# An antibody Fv against a DUF7352 protein, swap by swap

The starting design is an antibody Fv set against a DUF7352 domain-containing protein from Pseudomonadota.

Target: MKTIWKYTLQPDIILEMPAGAEVLSVREQGDEINMWALVDPNAEKEERRFMGFGTGHDVPSAMFKKFIGTAHLQGGSLVFHVFETYL

Starting design: VH: QVQLVESGGGVVQPGRSLRLSCAASGFTLSKYYMHWVRQAPGKGLEWVAIIFGSLGYSYYADSVKGRFTISRDNSKNTLHLQMNSLRAEDTAIYYCARDQFYQKGYSLHYGMTVWGQGTTVTVSS VL: QSVLTQPPSVSEAPRQRVTISCSGSSSNDEDMNINWYQQFPGKAPKLLIYYNDERPSGVSDRFSGSKSGTSASLAISGLQSEDEAYYYCAAFRFWLADGVFGGGTKLTVL

Predicted starting complex, target first:
């Protein structure tokens, strides 16, 4: 049986996630950026890495696997773009 | 055993520089968020700097921004704080601390759970 | 710039309950998540509470945290002499590069 889990992100984080987890979305909640994924809670865990970058910052684009989404903090004055990256 | 040991403190004159080290054992330093936190004599705790991520992102308190540089040497598993243009108000015990950020399912765990013993910096003429 | 204000000291008799307050300075502080640290003289701090009300493994359930708006509280029930220490609230918002400790509260067990 699959369910949806919330993960609290940081600007460069390695998360332990159930294998095969499908990332659904990211968005801000307060001053945190959260990610939701569809997971099988019984699946073996694997490591997955996520990074966020501000608009205009230099980025290590060779590391990017997939764009996840954009979050707006502090009423939009801080904007971060979240990617899944290689480990 | 997980352990942090600070060194490099001492007495220096204002305007001079000092470099602190924090030796980590029992874990890989670059996999964690690492902090410097200081405490002036008879005063409370003050956050100073953080470094995290494989790319070494770093942030600083306003009181030290532009003067202090946090860094790490992953080959020696050592955290550093380069302190330039030292002022009397920088006099403090300096701690390094590991922030154990961990997400298990939807349960969030974080906070500075591992601390060193501290090293003392005195800035006086 | 966030500021966390704590009373400088609190005191209470053994076996009683005490609360230590921690107040943010502005409405922007309503979103801060608060940690609490215990520090004995001459020792490094120890994490007691994270994310407003969560206890790390090994911390007694006599310690509890809560937060409402910009105000947070640490409660200690069944006071014991070994609870006499300094207590600090703290907030770290990694995306905002913002970290702050409160001024600390000395707890005296009478």
């Amino acid at each position: 049986m699959k369910t949806i889990w919330k993960y609290t992100l940081q600007p460069d984080i390695i998360l332990e996630m159930p294998a095969g987890a499908e990332v659904l979305s990211v968005r801000e909640q307060g001053d945190e950026i959260n990610m939701w994924a569809l997971v099988d809670p019984n699946a073996e865990k694997e490591e997955r890495r996520f990074m966020g970058f501000g608009t205009g910052h230099d980025v290590p684009s060779a590391m990017f696997k997939k764009f996840i989404g954009t979050a707006h903090l502090q009423g939009g004055s801080l904007v971060f773009h979240v990617f899944e990256t290689y480990l | 055993q997980v352990q942090l040991v600070e060194s490099g403190g001492g007495v220096v004159q204002p305007g001079r520089s000092l470099r602190l080290s924090c030796a980590a054992s029992g874990f890989t330093l670059s996999k964690y968020y690492m902090h410097w936190v200081r405490q002036a004599p008879g005063k409370g705790l003050e956050w100073v700097a953080i470094i995290f991520g494989s790319l070494g992102y770093s942030y600083y308190a306003d009181s030290v921004k532009g003067r202090f540089t946090i860094s790490r040497d992953n080959s020696k598993n050592t955290l550093h704080l380069q302190m330039n243009s030292l002022r009397a108000e920088d006099t403090a015990i300096y701690y390094c601390a590991r922030d154990q950020f961990y997400q298990k399912g939807y349960s969030l765990h974080y906070g500075m759970t591992v601390w060193g013993q501290g090293t003392t910096v005195t800035v006086s003429s | 710039q966030s500021v966390l204000t704590q009373p400088p000291s609190v005191s209470e008799a053994p076996r009683q309950r005490v609360t230590i307050s921690c107040s943010g300075s502005s409405s922007n502080d309503e979103d801060m998540n608060i940690n609490w640290y215990q520090q004995f003289p001459g020792k490094a701090p120890k994490l007691l509470i994270y994310y407003n009300d969560e206890r790390p493994s090994g911390v007694s359930d006599r310690f509890s945290g809560s937060k409402s708006g910009t105000s947070a509280s640490l409660a200690i029930s069944g006071l014991q002499s070994e609870d006499e220490a300094y207590y600090y609230c703290a907030a770290f918002r990694f995306w905002l590069a913002d970290g702050v400790f409160g001024g600390g509260t000395k707890l005296t067990v009478l």

Every structure and outcome here comes from computation, not measurement. H: and L: mark the binder's heavy and light chains, each numbered sequentially; unprefixed residues belong to the target.

The binder gathers around target residues L9 to D12. From CDR-L3, L:W95 hydrogen-bonds to the L9 backbone and nestles among L9, Q10, P11, I33, G52, L73 and F80, while L:R93 forms a salt bridge with D31. CDR-H2 reaches P11, D12, R49, F53 and P60, and CDR-H3 lies along W5, T8, Q10, I13 and L15. This design begins as the current lead.

## Trial 1: S to L at position H:54

H:S54 hydrogen-bonds to R49. With leucine, computed binding is about level, and the current lead stays.

Leucine rests against R49 and its backbone bonds to D12, but H:L55 loses P60. Gains and losses may cancel.

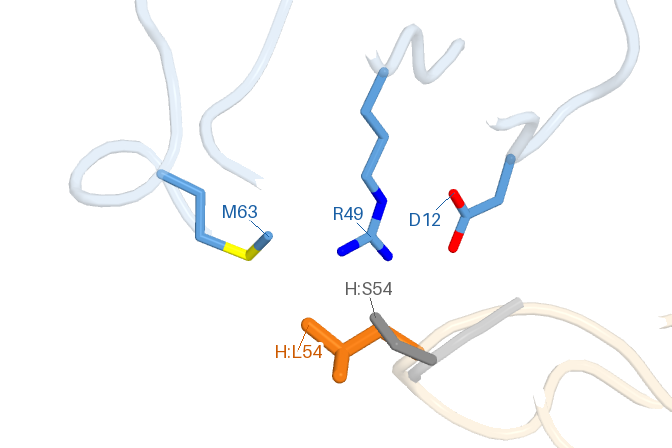
S to L at H:54 near D12, R49 and M63, with the old side chain gray, the new one orange and target residues blue. Each close-up shows one of several predicted models, with close polar atoms joined by dashes; the text follows the consensus of the predictions, so the two can differ.

## Trial 2: G to V at position H:105, W to L at position L:95

H:G105 grazes K6, while L:W95 sits against the hydrophobic I33, L73 and F80. The pair scores far below the current lead.

No reliable pose emerges. Leucine may be too small to replace the tryptophan ring, though valine could also distort CDR-H3.

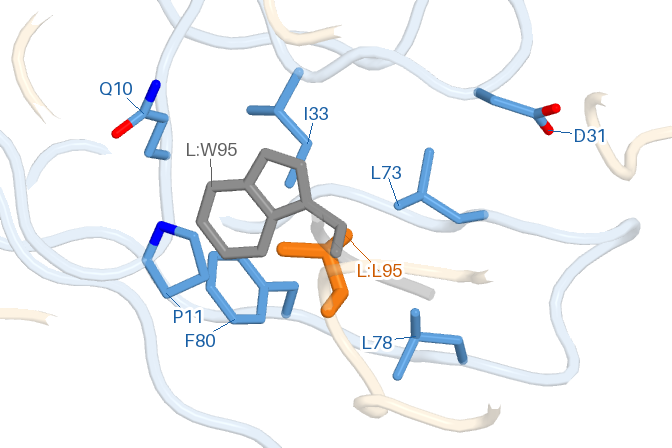
W to L at L:95, with target P11, I33, L73 and F80.

## Trial 3: Y to K at position H:102, D to Y at position L:31

H:Y102 has no lasting target contact, and L:D31 only brushes the target's G30 and D31. Computed binding hardly moves, so neither swap is kept.

The lysine also finds no partner. L:Y31 meets Q29 and G30, and H:Q103 reaches E16, but these additions seem to matter little.

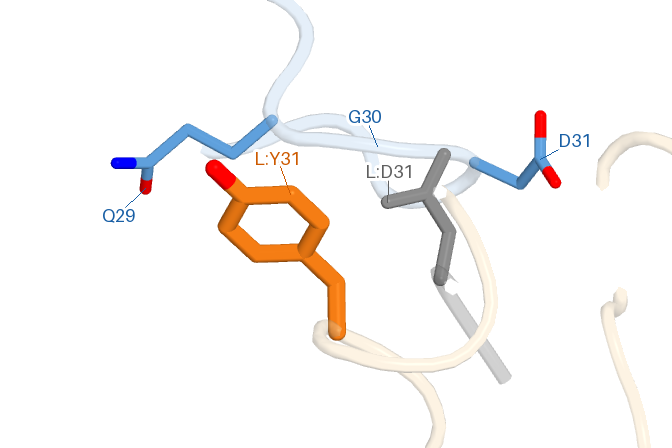
D to Y at L:31, with target Q29, G30 and D31.

## Trial 4: Y to N at position H:33, L to Y at position H:55

H:Y33 hydrogen-bonds to the D12 backbone, and H:L55 leans on P60. Computed binding goes up, making this the current lead.

H:N33 bonds to Q10. H:Y55 keeps P60, adds M51 and bonds to D12 through its backbone. A broad ring plausibly suits those nonpolar neighbours, but this trial cannot divide the credit.

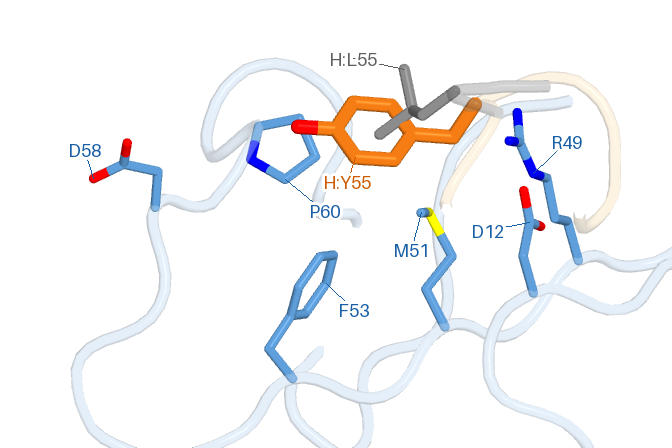
L to Y at H:55, with target D12, M51, F53 and P60.

## Trial 5: N to Y at position H:33

H:N33, bonded to Q10, returns to tyrosine while H:Y55 remains. The result scores below the current lead.

Tyrosine regains the D12 backbone, and the backbone bond from H:Y55 to D12 passes to H:S54. Asparagine therefore helps in this setting, perhaps through its bond to Q10.

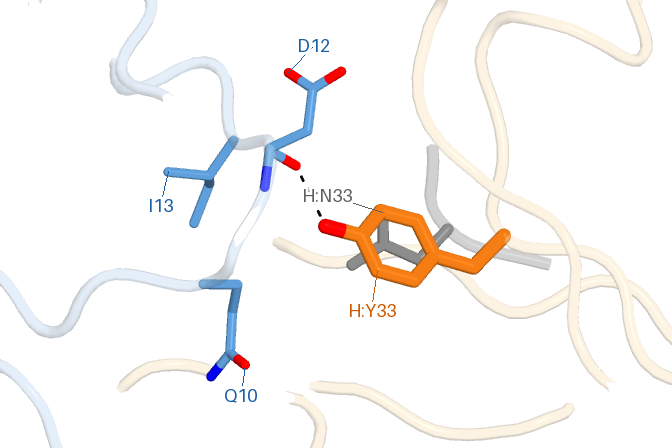
N to Y at H:33, with target Q10, D12 and I13.

## Trial 6: Y to R at position H:57, W to R at position L:95

H:Y57 lies against F53, and L:W95 occupies its hydrophobic patch. Computed binding goes down sharply, and the pair is dropped.

The pose is too uncertain to read. Placing a charge among I33, L73 and F80 is probably costly, although this trial alone cannot separate the swaps.

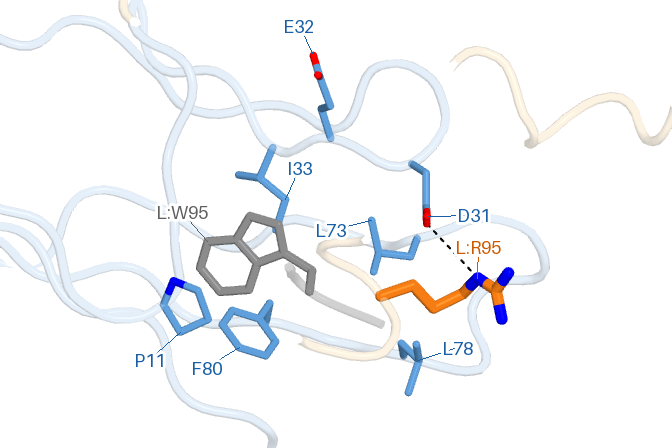
W to R at L:95, with target P11, I33, L73 and F80.

## Trial 7: Y to R at position H:57

Now only H:Y57, the neighbour of F53, changes. This design scores above the current lead and replaces it.

Arginine touches P11 and F53 and hydrogen-bonds to the backbones of P11 and G52. H:Y55 gains F53 and H:Y110 gains T8 and Q10, while H:F101 loses Q10 and I13. Arginine's long stem likely preserves packing as its tip reaches backbone carbonyls. The result also points to the L:95 swap as the trouble in trial 6.

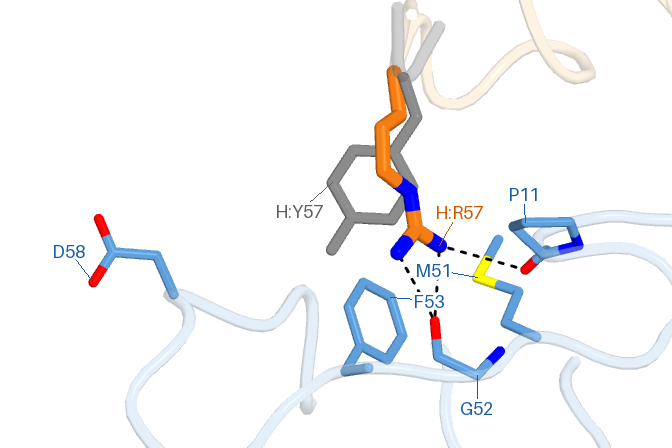
Y to R at H:57, with target P11, G52 and F53.

## Trial 8: K to G at position H:31, Y to N at position H:110

H:K31 touches I14 and forms a salt bridge with E47; H:Y110 covers T8 and Q10. With both swapped, computed binding goes down.

Glycine makes no stable contact, asparagine only skims Q10, and H:R57 loses its bond to P11. New contacts elsewhere, including H:Y59 with P11, apparently cannot compensate.

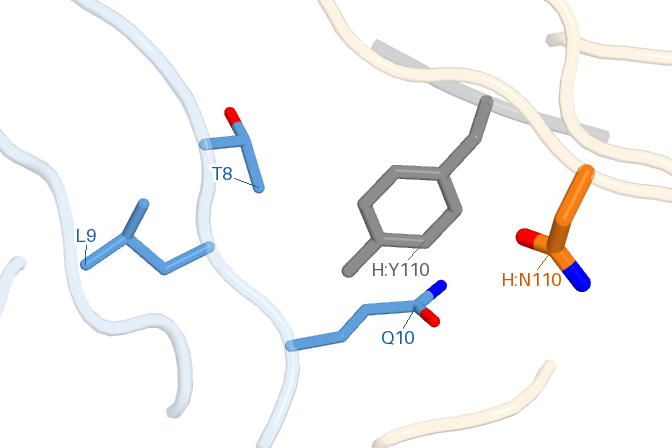
Y to N at H:110, with target T8, L9 and Q10.

## Trial 9: F to L at position H:52, L to G at position L:96

H:F52 rests on P11, and L:L96 on D31, Q74 and L78. The variant scores far below the current lead.

H:L52 still reaches P11, but L:G96 merely grazes L78 and F80. Lost packing beside L:W95 is a likely cause, though the missing ring at H:52 may contribute.

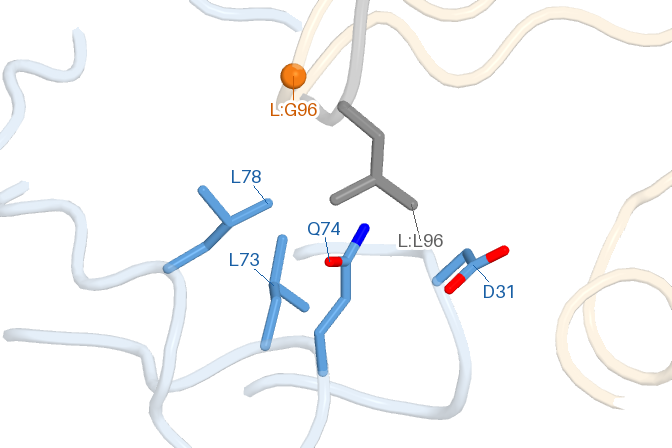
L to G at L:96, with target D31, L73, Q74 and L78.

## Trial 10: G to Y at position H:53, Y to F at position H:110

H:G53 scarcely meets D12, while H:Y110 lies over T8 and Q10. Together the swaps send computed binding down.

H:Y53 contacts I13 and I14 and bonds to the I14 backbone, and H:S54 and H:Q103 gain hydrogen bonds too. However, H:F110 disengages and the salt bridge from H:K31 to E47 breaks. These losses may outweigh the additions.

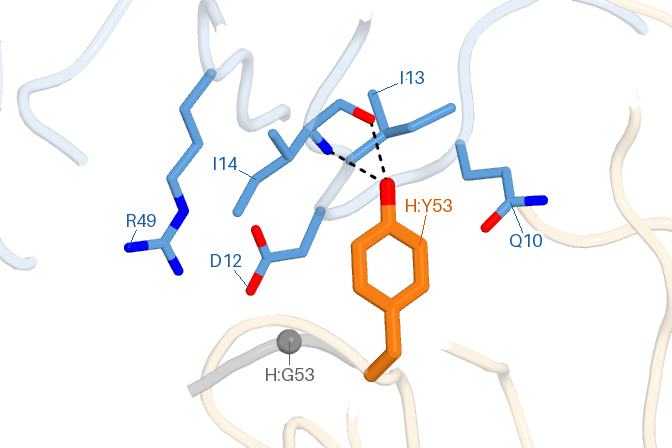
G to Y at H:53, with target D12, I13 and I14.

## Trial 11: Y to G at position H:110

This swap removes the side chain covering T8 and Q10. It scores below the current lead.

Glycine has no steady partner, although H:F101 regains I13. The tyrosine seems to supply useful packing or to support the loop.

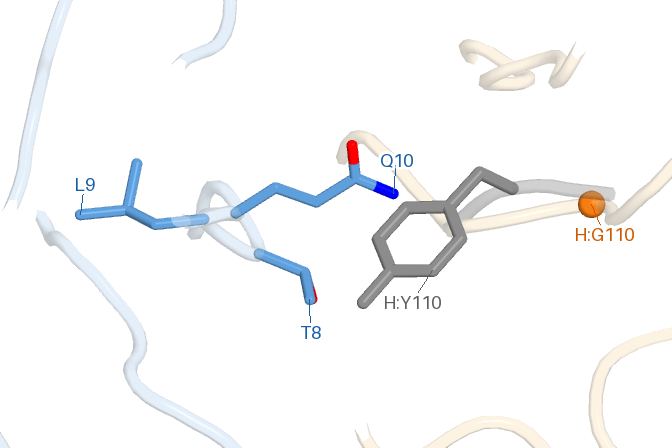
Y to G at H:110, with target T8, L9 and Q10.

## Trial 12: D to G at position H:99

H:D99 makes only glancing contact with Q10. Computed binding goes down with glycine.

H:G99 holds no contact, H:Y110 loses T8, and H:Y55 trades F53 for M63, while H:Y59 and H:F101 gain contacts. Such scattered changes suggest that aspartate helps shape CDR-H3.

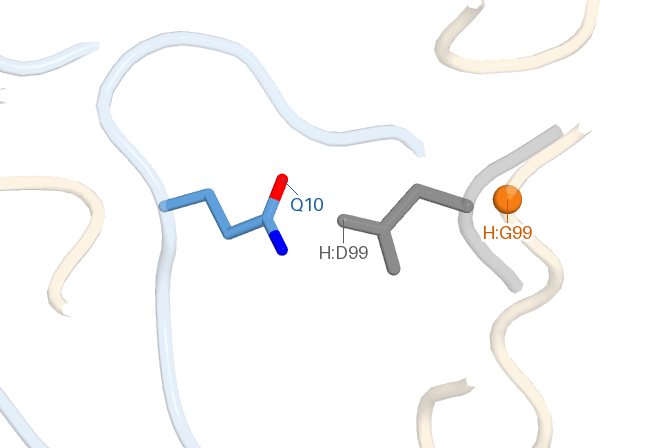
D to G at H:99, with target Q10.

## Trial 13: Y to F at position H:110

The ring against T8 and Q10 gives up only its hydroxyl. The design scores below the current lead.

Phenylalanine keeps both contacts and adds I13, so the contacts do not explain the result. The hydroxyl may help position the loop.

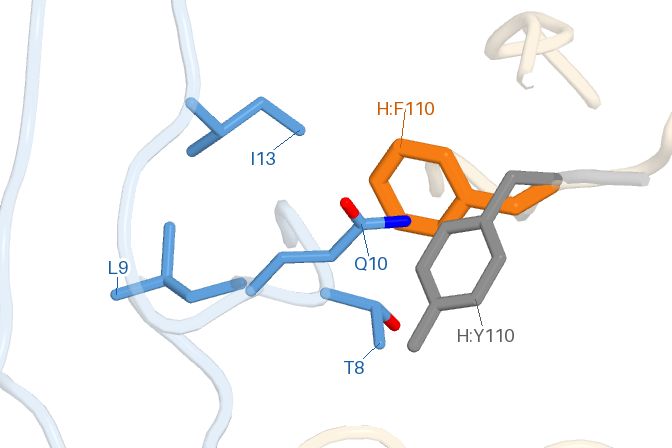
Y to F at H:110, with target T8, Q10 and I13.

## Trial 14: G to H at position H:53, H to Q at position H:109

H:G53 lightly touches D12, as H:H109 does T8. Computed binding goes down, leaving the trial 7 design as the current lead.

H:H53 bonds to the D12 backbone and meets I13 and I14, but H:Q109 has no stable contact and H:Y110 loses T8 and Q10. As in trial 10, bulk at H:53 accompanies lost packing at H:110, though neither trial isolates the cause.

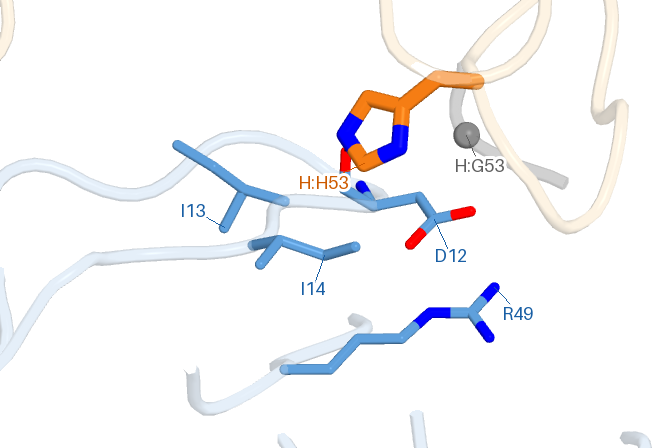
G to H at H:53, with target D12, I13, I14 and R49.

## Trial 15: N to Y at position H:33, Y to P at position H:106

H:N33 bonds to Q10 and the D12 backbone. H:Y106 touches W5 and pairs backbone to backbone with K6. Computed binding goes up, and both swaps enter the current lead.

The pose shifts. H:P106 lies against W5 and Y7, its backbone now bonding to that of T8. H:Y33 meets P11 and keeps the D12 bond. H:F101 regains Q10 and I13, and H:Q103 reaches L15, while the E47 salt bridge breaks and H:Y55 leaves M51 and F53.

Proline may stiffen CDR-H3 in a shape that suits this strand. Tyrosine at H:33 was unfavorable in trial 5, but the surroundings now differ and proline is untested alone, so the gain belongs to the pair.

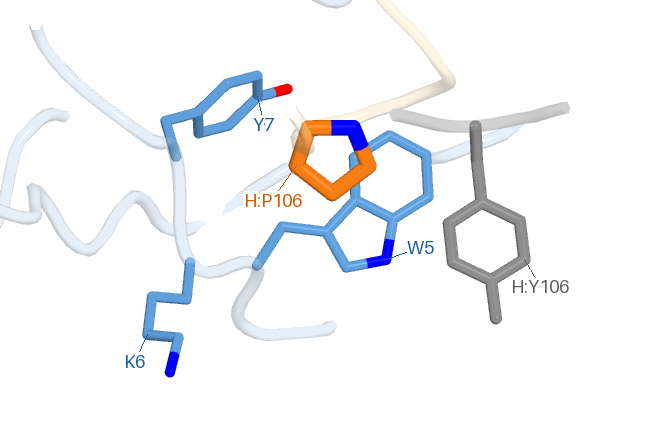
Y to P at H:106, with the old binder laid onto the new pose beside target W5, K6 and Y7.

## Trial 16: W to V at position L:95

L:W95 still bonds to the L9 backbone and spans the patch around I33, L73 and F80. Valine scores far below the current lead.

No dependable pose remains. This lone swap shows that hydrophobic character is not enough: tryptophan's broad ring and hydrogen-bond donor probably anchor the complex.

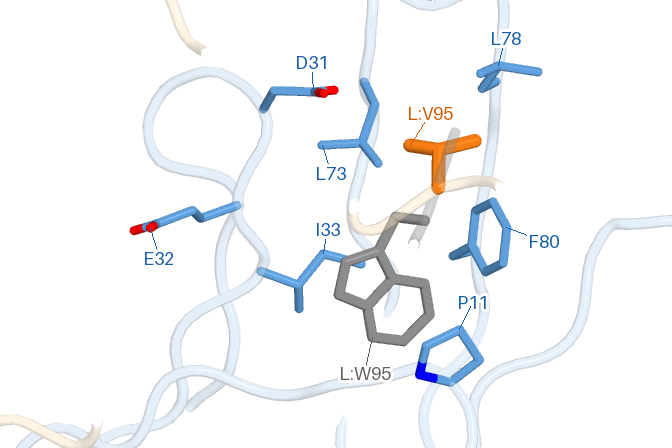
W to V at L:95, with target P11, I33, L73 and F80.

## The final design

The trial 15 design is the best overall, scoring far above the start with a confidently predicted interface. It carries L to Y at position H:55, Y to R at position H:57 and Y to P at position H:106; H:33 is back to tyrosine.

Final design: VH: QVQLVESGGGVVQPGRSLRLSCAASGFTLSKYYMHWVRQAPGKGLEWVAIIFGSYGRSYYADSVKGRFTISRDNSKNTLHLQMNSLRAEDTAIYYCARDQFYQKGPSLHYGMTVWGQGTTVTVSS VL: QSVLTQPPSVSEAPRQRVTISCSGSSSNDEDMNINWYQQFPGKAPKLLIYYNDERPSGVSDRFSGSKSGTSASLAISGLQSEDEAYYYCAAFRFWLADGVFGGGTKLTVL

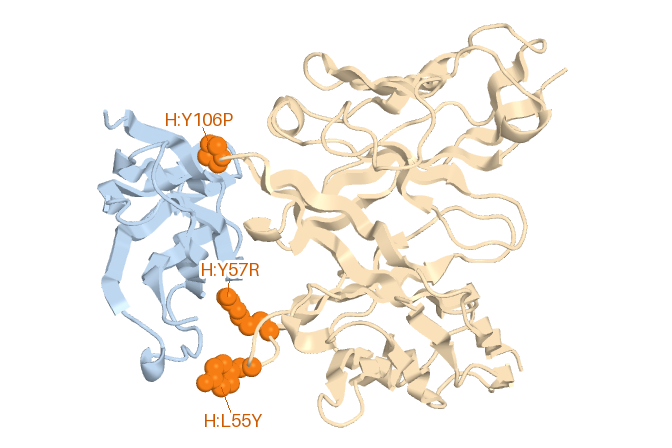
The final complex, with the target pale blue, the binder pale orange and side chains that differ from the start as orange spheres.

## What this target wants

Above all, the predictions favor tryptophan at L:95 against the target's hydrophobic patch. Beside it, they appear to favor leucine at L:96, with phenylalanine at H:52 over P11, though these two were only changed together. L:R93 and L:F94 contact the target but remain untested.

In the heavy chain, they favor arginine at H:57 to reach the P11 and G52 backbones. Tyrosine at H:55 near P60 and proline at H:106 against W5 and Y7 each belong to a favorable pair. H:33 suits a hydrogen-bonding side chain whose best identity depends on its surroundings.

The predictions argue against smaller or charged residues at L:95 and, more tentatively, bulk at H:53. At least before the pose shift, they also disfavor replacing H:Y110, even with phenylalanine, or trimming H:D99 to glycine, however little it touches the target.